The target is a putative metal-dependent hydrolase from an Acidobacteriota bacterium.

Target sequence: MNPKQREEFISQIERFPAELEKTVGGLGEAQLESRYREGSWTVRQVVHHLADSHANAYIRMKMALTEDKPTIKPYDQDAWSELEDARKLPLGSSLDVLRGLHHRWTVLMRSMPAGAWSRRLIHPERGEMTLEEILEVYRNHGQKHLEHVRAALGK

Starting minibinder sequence: MTPAQKKLRTETKATAFQILKAHAKANPGADADQLFELAKADLHEHYLDYKRSGSTLFSREEFLEIVNSKIRDYMDLMFGDPGPPKIKQ

A model of the two together, with the target as the first chain:
């Protein structure tokens, strides 16, 4: 990934919370409980999952910036998506988390010297990953979930 | 879980992840369903290798749940599309 592509991905991560808020603003309970297809999470679960997932990624990036190839702890995203705050909570708290998190996250990423993007972390189940791979993965993760939320809503 | 079970669970998930990653790298335009179709024989062979090992650390059903959990994790991470469990006995 070249510096221009990297900045484009950072900018997409920066805009993501506002795009999500625009997409899910004002939804009723039936829409929040809708799924983009059988077996998927509900729209509600996806929004709360995004907050949890991106918070983990943000913390992991800080660990890789301050430690040499840290091993991170996996979490059970299916089990987390069934907890009370993912299953039943209104969206506001997670939208607030994403807004603050993506601001701090993109400030951090823009502060990184070019060489820092080659730093690594070890995911016990996924293997070694560079911070550049993390940037690409989580930009894609946000955009794909947003695409599927729009589909579930007919937007 | 015992230490041996924890080790096997982690290794099982790592193998499933690498199978999916390899097929995704070879087929960069594949969506989640297409990727699963490309990878399913190798994912099922992962299960058949466990059966042939004679290990009893997990039941066959527990092992399949571990593999399917990782498939869902990969599909979420790469496509935002965890979907239903896919590998069966």
């Amino acid at each position: 990934m070249n510096p221009k592509q990297r900045e484009e991905f950072i900018s997409q991560i920066e805009r993501f919370p506002a795009e999500l808020e625009k997409t899910v603003g004002g939804l009723g309970e039936a829409q929040l409980e809708s799924r983009y297809r059988e077996g998927s999470w509900t729209v509600r679960q996806v929004v709360h999952h995004l907050a949890d997932s991106h918070a983990n990624a943000y913390i992991r990036m800080k660990m890789a910036l301050t430690e040499d190839k840290p091993t991170i702890k996996p979490y059970d995203q299916d089990a987390w998506s069934e907890l009370e705050d993912a299953r039943k909570l209104p969206l506001g708290s997670s939208l607030d988390v994403l807004r603050g998190l993506h601001h701090r996250w993109t400030v951090l990423m823009r502060s990184m010297p070019a060489g820092a993007w080659s730093r690594r972390l070890i995911h016990p189940e996924r293997g070694e990953m560079t911070l550049e791979e993390i940037l690409e993965v989580y930009r894609n993760h946000g955009q794909k979930h947003l695409e599927h939320v729009r589909a579930a809503l007919g937007k | 879980m015992t230490p041996a079970q924890k080790k096997l669970r982690t290794e099982t998930k790592a193998t499933a992840f690498q199978i999916l990653k390899a097929h995704a790298k070879a087929n960069p335009g594949a969506d989640a369903d297409q990727l699963f179709e490309l990878a399913k024989a190798d994912l099922h062979e992962h299960y058949l290798d466990y059966k042939r090992s004679g290990s009893t650390l997990f039941s066959r059903e527990e092992f399949l749940e571990i593999v399917n959990s990782k498939i869902r994790d990969y599909m979420d991470l790469m496509f935002g599309d965890p979907g239903p469990p896919k590998i069966k006995q």

All structures here are computer models, and every effect on binding is predicted by scoring them, not measured.

## Trial 1: Positions 17 and 77

Problem: What happens when the binder takes F17M in helix 1 and L77F in helix 3?

Solution: The variant ranks far worse and is dropped. In the parent sequence, Phe17 rests against target Arg126, while Leu77 nestles among target Arg126, Val137 and Tyr138. The variant cannot be placed reliably, so its contacts are unknown. Losing one ring or crowding in another could be responsible.

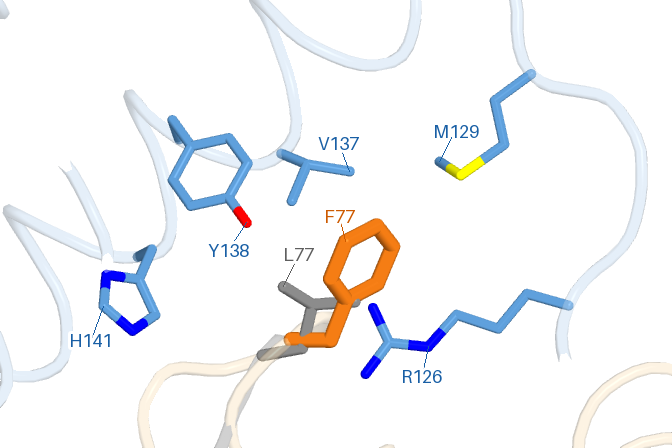
L77F near target Arg126, Val137 and Tyr138, with the old side chain gray, the new one orange and target residues blue. Here and below, any dashes link polar atoms that lie close in one sampled model; a bond that most other predictions lack is treated as absent in the text.

## Trial 2: Position 55

Problem: How does S55N, in a binder loop, affect the design?

Solution: It scores about level with the parent sequence, which stays. Neither Ser55 nor Asn55 touches the target consistently. The binder shifts, gaining hydrogen bonds to the backbone of target Glu128 but losing salt bridges to target Arg37 and Asp78, changes that may offset each other.

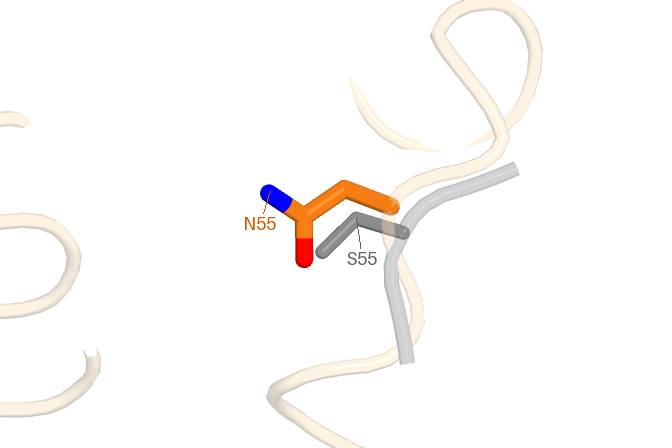
S55N, with the old binder laid onto the new pose and no target residue close enough to draw.

## Trial 3: Position 17

Problem: What does F17K do in the binder's first helix?

Solution: The variant is expected to be a much weaker binder and is discarded. No dependable pose emerges. Phe17 offers target Arg126 an aromatic face, whereas lysine would bring a positive charge toward another, a likely reason for the decline.

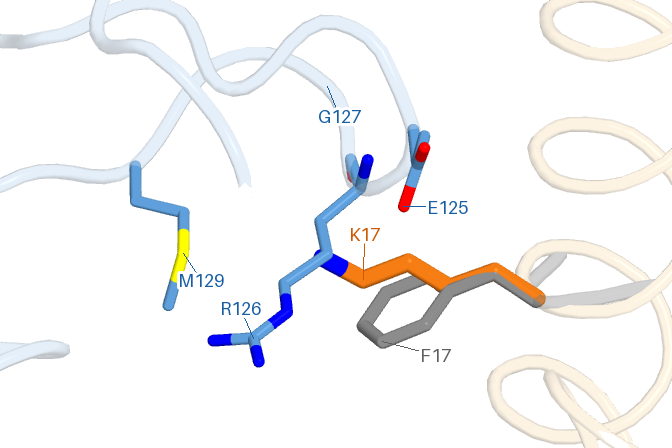
F17K near target Glu125, Arg126 and Met129, with the variant laid onto the earlier design's pose.

## Trial 4: Positions 17 and 79

Problem: How does the binder fare with F17L in helix 1 and F79Y in helix 3?

Solution: It scores far below the parent sequence, and neither swap is kept. Its placement is too uncertain to read contacts. Phe79 only grazes target Lys144 and His148, so suspicion falls on removing the Phe17 ring from target Arg126, though the pair does not isolate that effect.

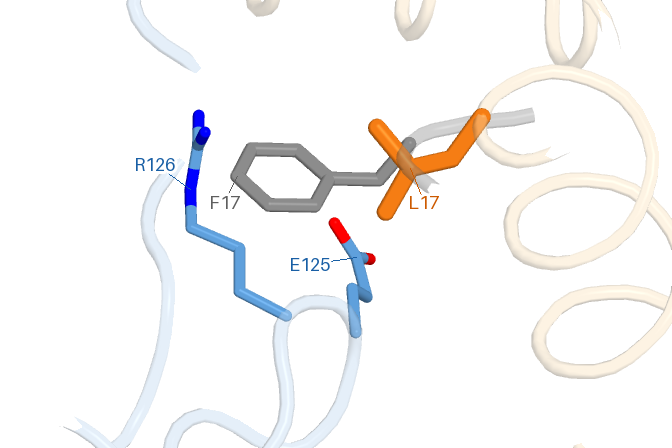
F17L beside target Glu125 and Arg126.

## Trial 5: Positions 76 and 82

Problem: What follows from D76H in the binder's third helix and P82F in its tail loop?

Solution: The modelled interaction gets weaker, so the parent sequence stands. Binder Asp76 hydrogen-bonds to target His49, Gln77, His141 and His145. His76 keeps the bonds to Gln77 and His145 only, suggesting that a carboxylate suits this histidine cluster better. Meanwhile, binder Phe82 lies against target Arg37 where Pro82 touched target Trp41, and binder Asp33 loses its salt bridge to Arg37. Either swap may contribute.

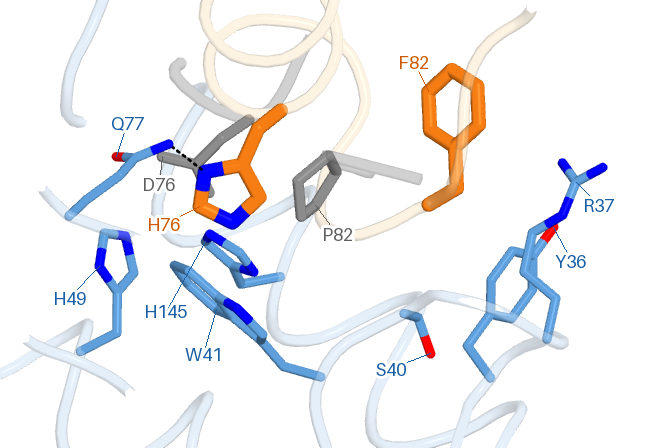
D76H and P82F among target Arg37, Trp41, His49, Gln77 and His145.

## Trial 6: Positions 13 and 70

Problem: What is the effect of K13D in binder helix 1 with K70R in helix 3?

Solution: The pair is far inferior by the score and is set aside. Both original lysines form salt bridges with target Glu125. Aspartate could repel that glutamate, and a bulkier Arg70 could sit poorly near target Arg126, but the model gives no trustworthy pose to test either idea.

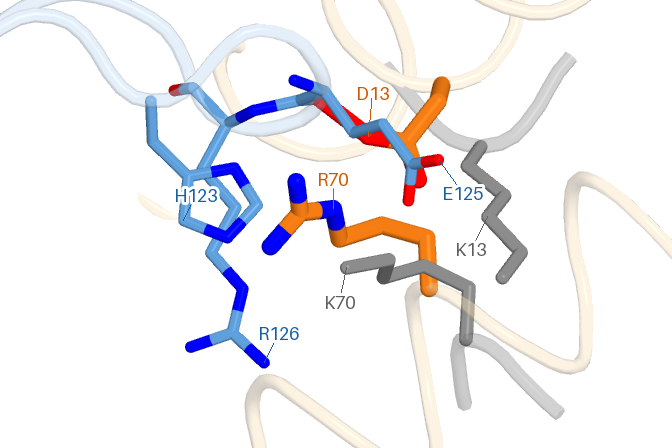
K70R and K13D around target His123, Glu125 and Arg126.

## Trial 7: Positions 82 and 84

Problem: How do P82A and P84L in the binder's tail change the prediction?

Solution: The modelled interaction gets stronger, and this becomes the parent sequence. Ala82 preserves the contact Pro82 made with target Trp41, although binder Asp76 loses its own. Pro84 merely brushed target Glu38 and Gly39, whereas Leu84 leans on target Arg37. The added packing or a more flexible tail may explain the gain.

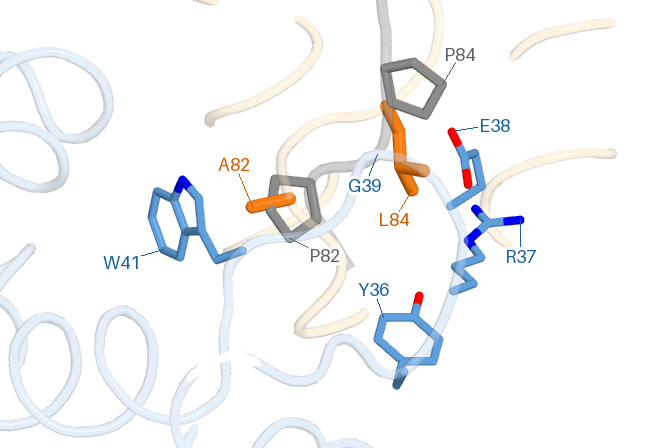
P82A and P84L near target Arg37, Glu38, Gly39 and Trp41.

## Trial 8: Positions 10 and 13

Problem: What comes of T10L and K13A, both in the binder's first helix?

Solution: The design ranks worse, and both swaps are dropped. Leu10 touches target Pro124 as Thr10 did, and Ala13 still touches target Glu125. However, binder Ala14 loses contact with Glu125, and binder Asp73 now lies near it. Removing a positive charge beside these acids plausibly hurts, though Leu10 may share the blame.

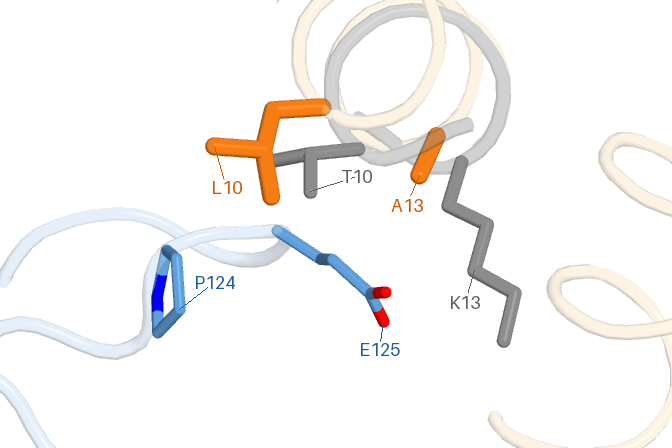
T10L and K13A against target Pro124 and Glu125.

## Trial 9: Positions 14 and 85

Problem: How does the binder respond to A14R in helix 1 and P85Y in the tail?

Solution: It scores above the parent sequence and replaces it. Arg14 keeps alanine's packing on target Glu125 and adds a hydrogen bond to the backbone of target Pro124. Tyr85 hydrogen-bonds to target Arg37, where Pro85 had no lasting contact. The backbone of binder Gly80 also gains a bond to target His145. Both longer side chains reach polar partners, so the credit cannot be assigned to one.

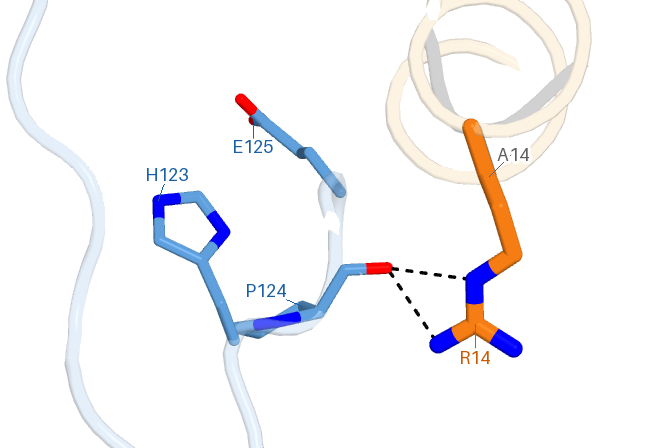
A14R beside target His123, Pro124 and Glu125.

## Trial 10: Positions 14 and 79

Problem: What results from R14V in binder helix 1 and F79D in helix 3?

Solution: The modelled interaction gets much weaker, and the parent sequence is retained. Val14 contacts target Glu125, Arg126 and Gly127, but lacks arginine's bond to target Pro124. Asp79, like Phe79, only skims target Lys144. The binder moves and loses salt bridges to target Arg37 and Asp78. Either swap might drive that movement.

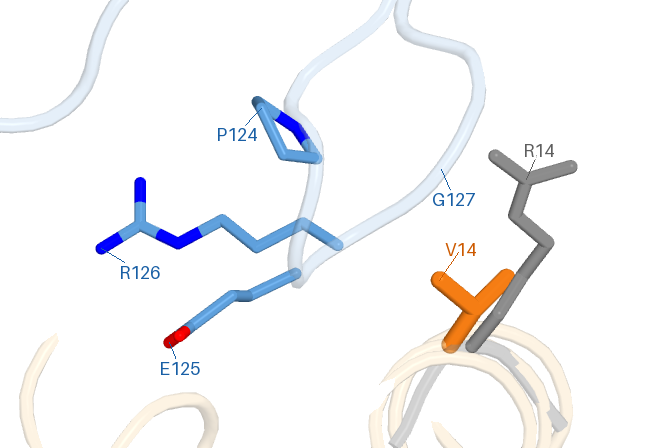
R14V near target Pro124, Glu125, Arg126 and Gly127, with the old binder laid onto the new pose.

## Trial 11: Position 78

Problem: What does M78Y do in the binder's third helix?

Solution: This variant is expected to be a stronger binder and becomes the parent sequence. Met78 hardly reached target Lys144, but Tyr78 settles against target Val137. Covering that hydrophobic side chain with a ring probably helps, even though binder Arg14 loses its bond to target Pro124.

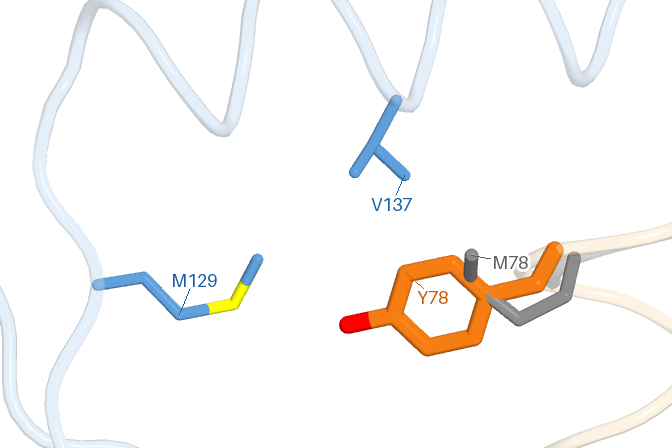
M78Y near target Met129 and Val137.

## Trial 12: Positions 17 and 78

Problem: How do F17L in binder helix 1 and Y78A in helix 3 fare together?

Solution: They rank far worse and are not carried forward. Leu17 still touches target Arg126, but Ala78 gives up tyrosine's contact with target Val137. Binder Leu77 also slips from Arg126 toward target His141. Both swaps remove aromatic surface, which may loosen the packing here.

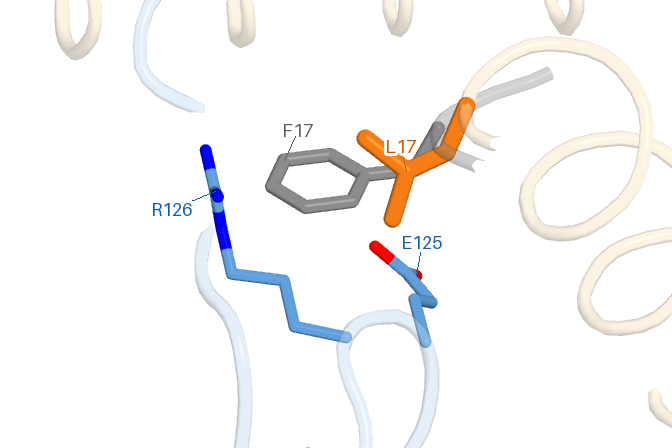
F17L next to target Glu125 and Arg126.

## Trial 13: Positions 13 and 80

Problem: What happens with K13H in the binder's first helix and G80R just after its third?

Solution: The variant scores far below the parent sequence, which remains. His13 keeps lysine's packing on target Glu125 and adds a hydrogen bond. Arg80 forms a salt bridge with target Glu147, but Gly80's backbone bonds to target His145 and His148 vanish. The binder shifts, breaking salt bridges to target Arg37 and Asp78. Glycine's small size may be needed here, although His13 is not cleared.

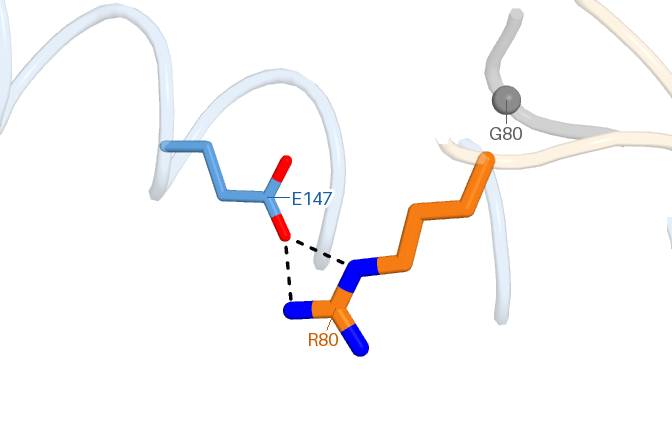
G80R with target Glu147, the old binder laid onto the new pose.

## Trial 14: Position 72

Problem: How does R72F in the binder's third helix score?

Solution: It is inferior to the parent sequence and is dropped. Arg72 forms a salt bridge with target Asp78, while Phe72 lies against target Trp41, Gln77 and Asp78. The extra packing apparently cannot replace what arginine provides beside this acid.

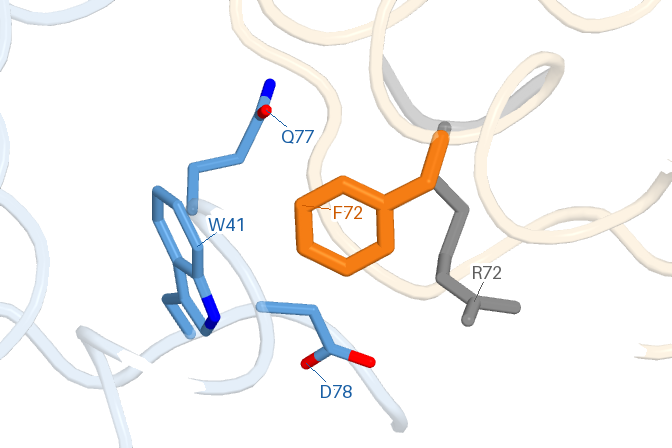
R72F among target Trp41, Gln77 and Asp78.

## Trial 15: Position 76

Problem: What is the effect of D76L in the binder's third helix?

Solution: The modelled interaction gets weaker, so Asp76 stays. Leu76 touches target Trp41 and Gln77, but cannot make aspartate's hydrogen bonds to target His49, His141 and His145. Together with the His76 variant, this suggests that the cluster favors a small acidic partner.

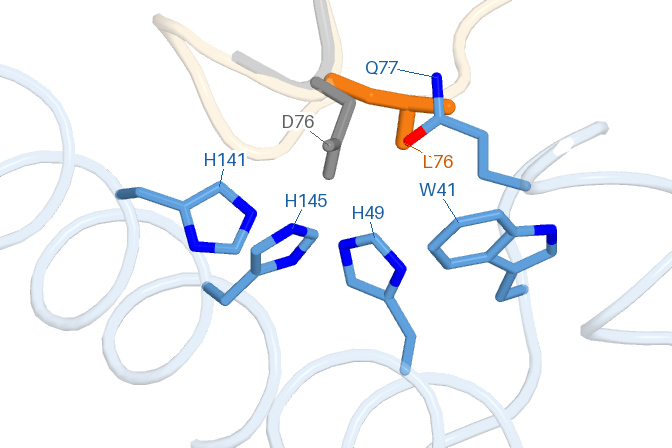
D76L near target Trp41, His49, Gln77, His141 and His145.

## Trial 16: Position 72

Problem: How does R72K in the binder's third helix compare with the parent sequence?

Solution: It ranks worse and is not adopted. Lys72 keeps the salt bridge to target Asp78, and binder Glu65 is no longer close to that like charge, so the contacts do not explain the drop. Arginine's broader, flat charged group may simply fit better.

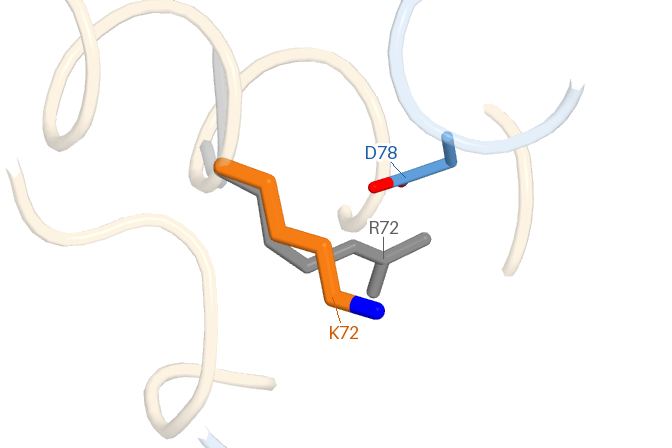
R72K facing target Asp78.

## Trial 17: Position 13

Problem: What does K13R change in the binder's first helix?

Solution: The score is essentially unchanged, and the parent sequence is kept. Arg13 adds a salt bridge to the packing Lys13 made with target Glu125. Binder Arg14 regains its bond to target Pro124, while binder Lys70 stops packing on Glu125. Either basic residue seems acceptable.

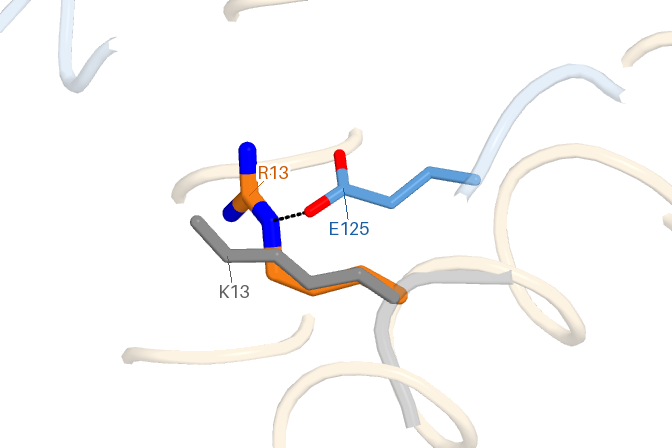
K13R beside target Glu125.

## What the predictions favor

The best design overall comes from trial 11 and carries A14R, M78Y, P82A, P84L and P85Y. It ranks far better than the starting design, and its interface is predicted with confidence.

Final sequence: MTPAQKKLRTETKRTAFQILKAHAKANPGADADQLFELAKADLHEHYLDYKRSGSTLFSREEFLEIVNSKIRDYMDLYFGDAGLYKIKQ

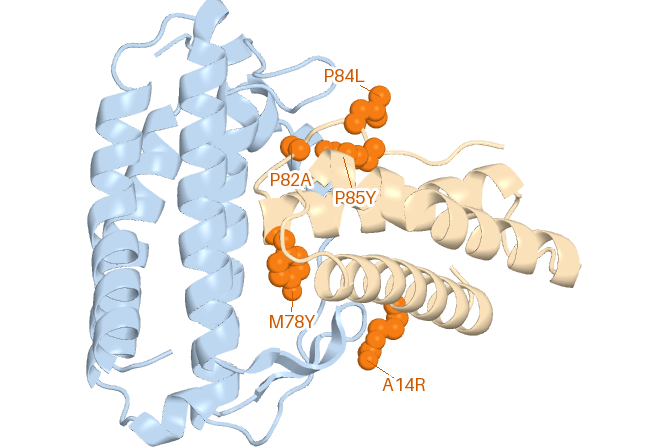
The final complex, with the target pale blue, the binder pale orange and side chains that differ from the start as orange spheres.

Around target Glu125, the predictions favor basic side chains at binder positions 13, 14 and 70, with lysine or arginine serving at 13. Neighbouring target Arg126 is met by the binder's Phe17 ring and Asp73 carboxylate. Hydrophobic Leu77 and aromatic Tyr78 on the binder cover target Val137, with Leu77 also reaching Tyr138.

The target's histidines favor aspartate at binder position 76 and appear to suit glycine at 80. Target Asp78 prefers binder Arg72 to lysine or phenylalanine. Target Arg37 pairs with binder Asp33, Asp81 and Tyr85, while a small Ala82 suffices against target Trp41. The tail swaps were tested only in pairs, and Leu84 has no steady contact in the final model.

The predictions argue against replacing binder Phe17, Arg72 or Asp76. Paired swaps also caution against an acid or alanine at 13, a bulky residue at 80 and a trimmed side chain at 78. New contacts alone are a poor guide, since several variants gain them while losing existing polar links and score lower.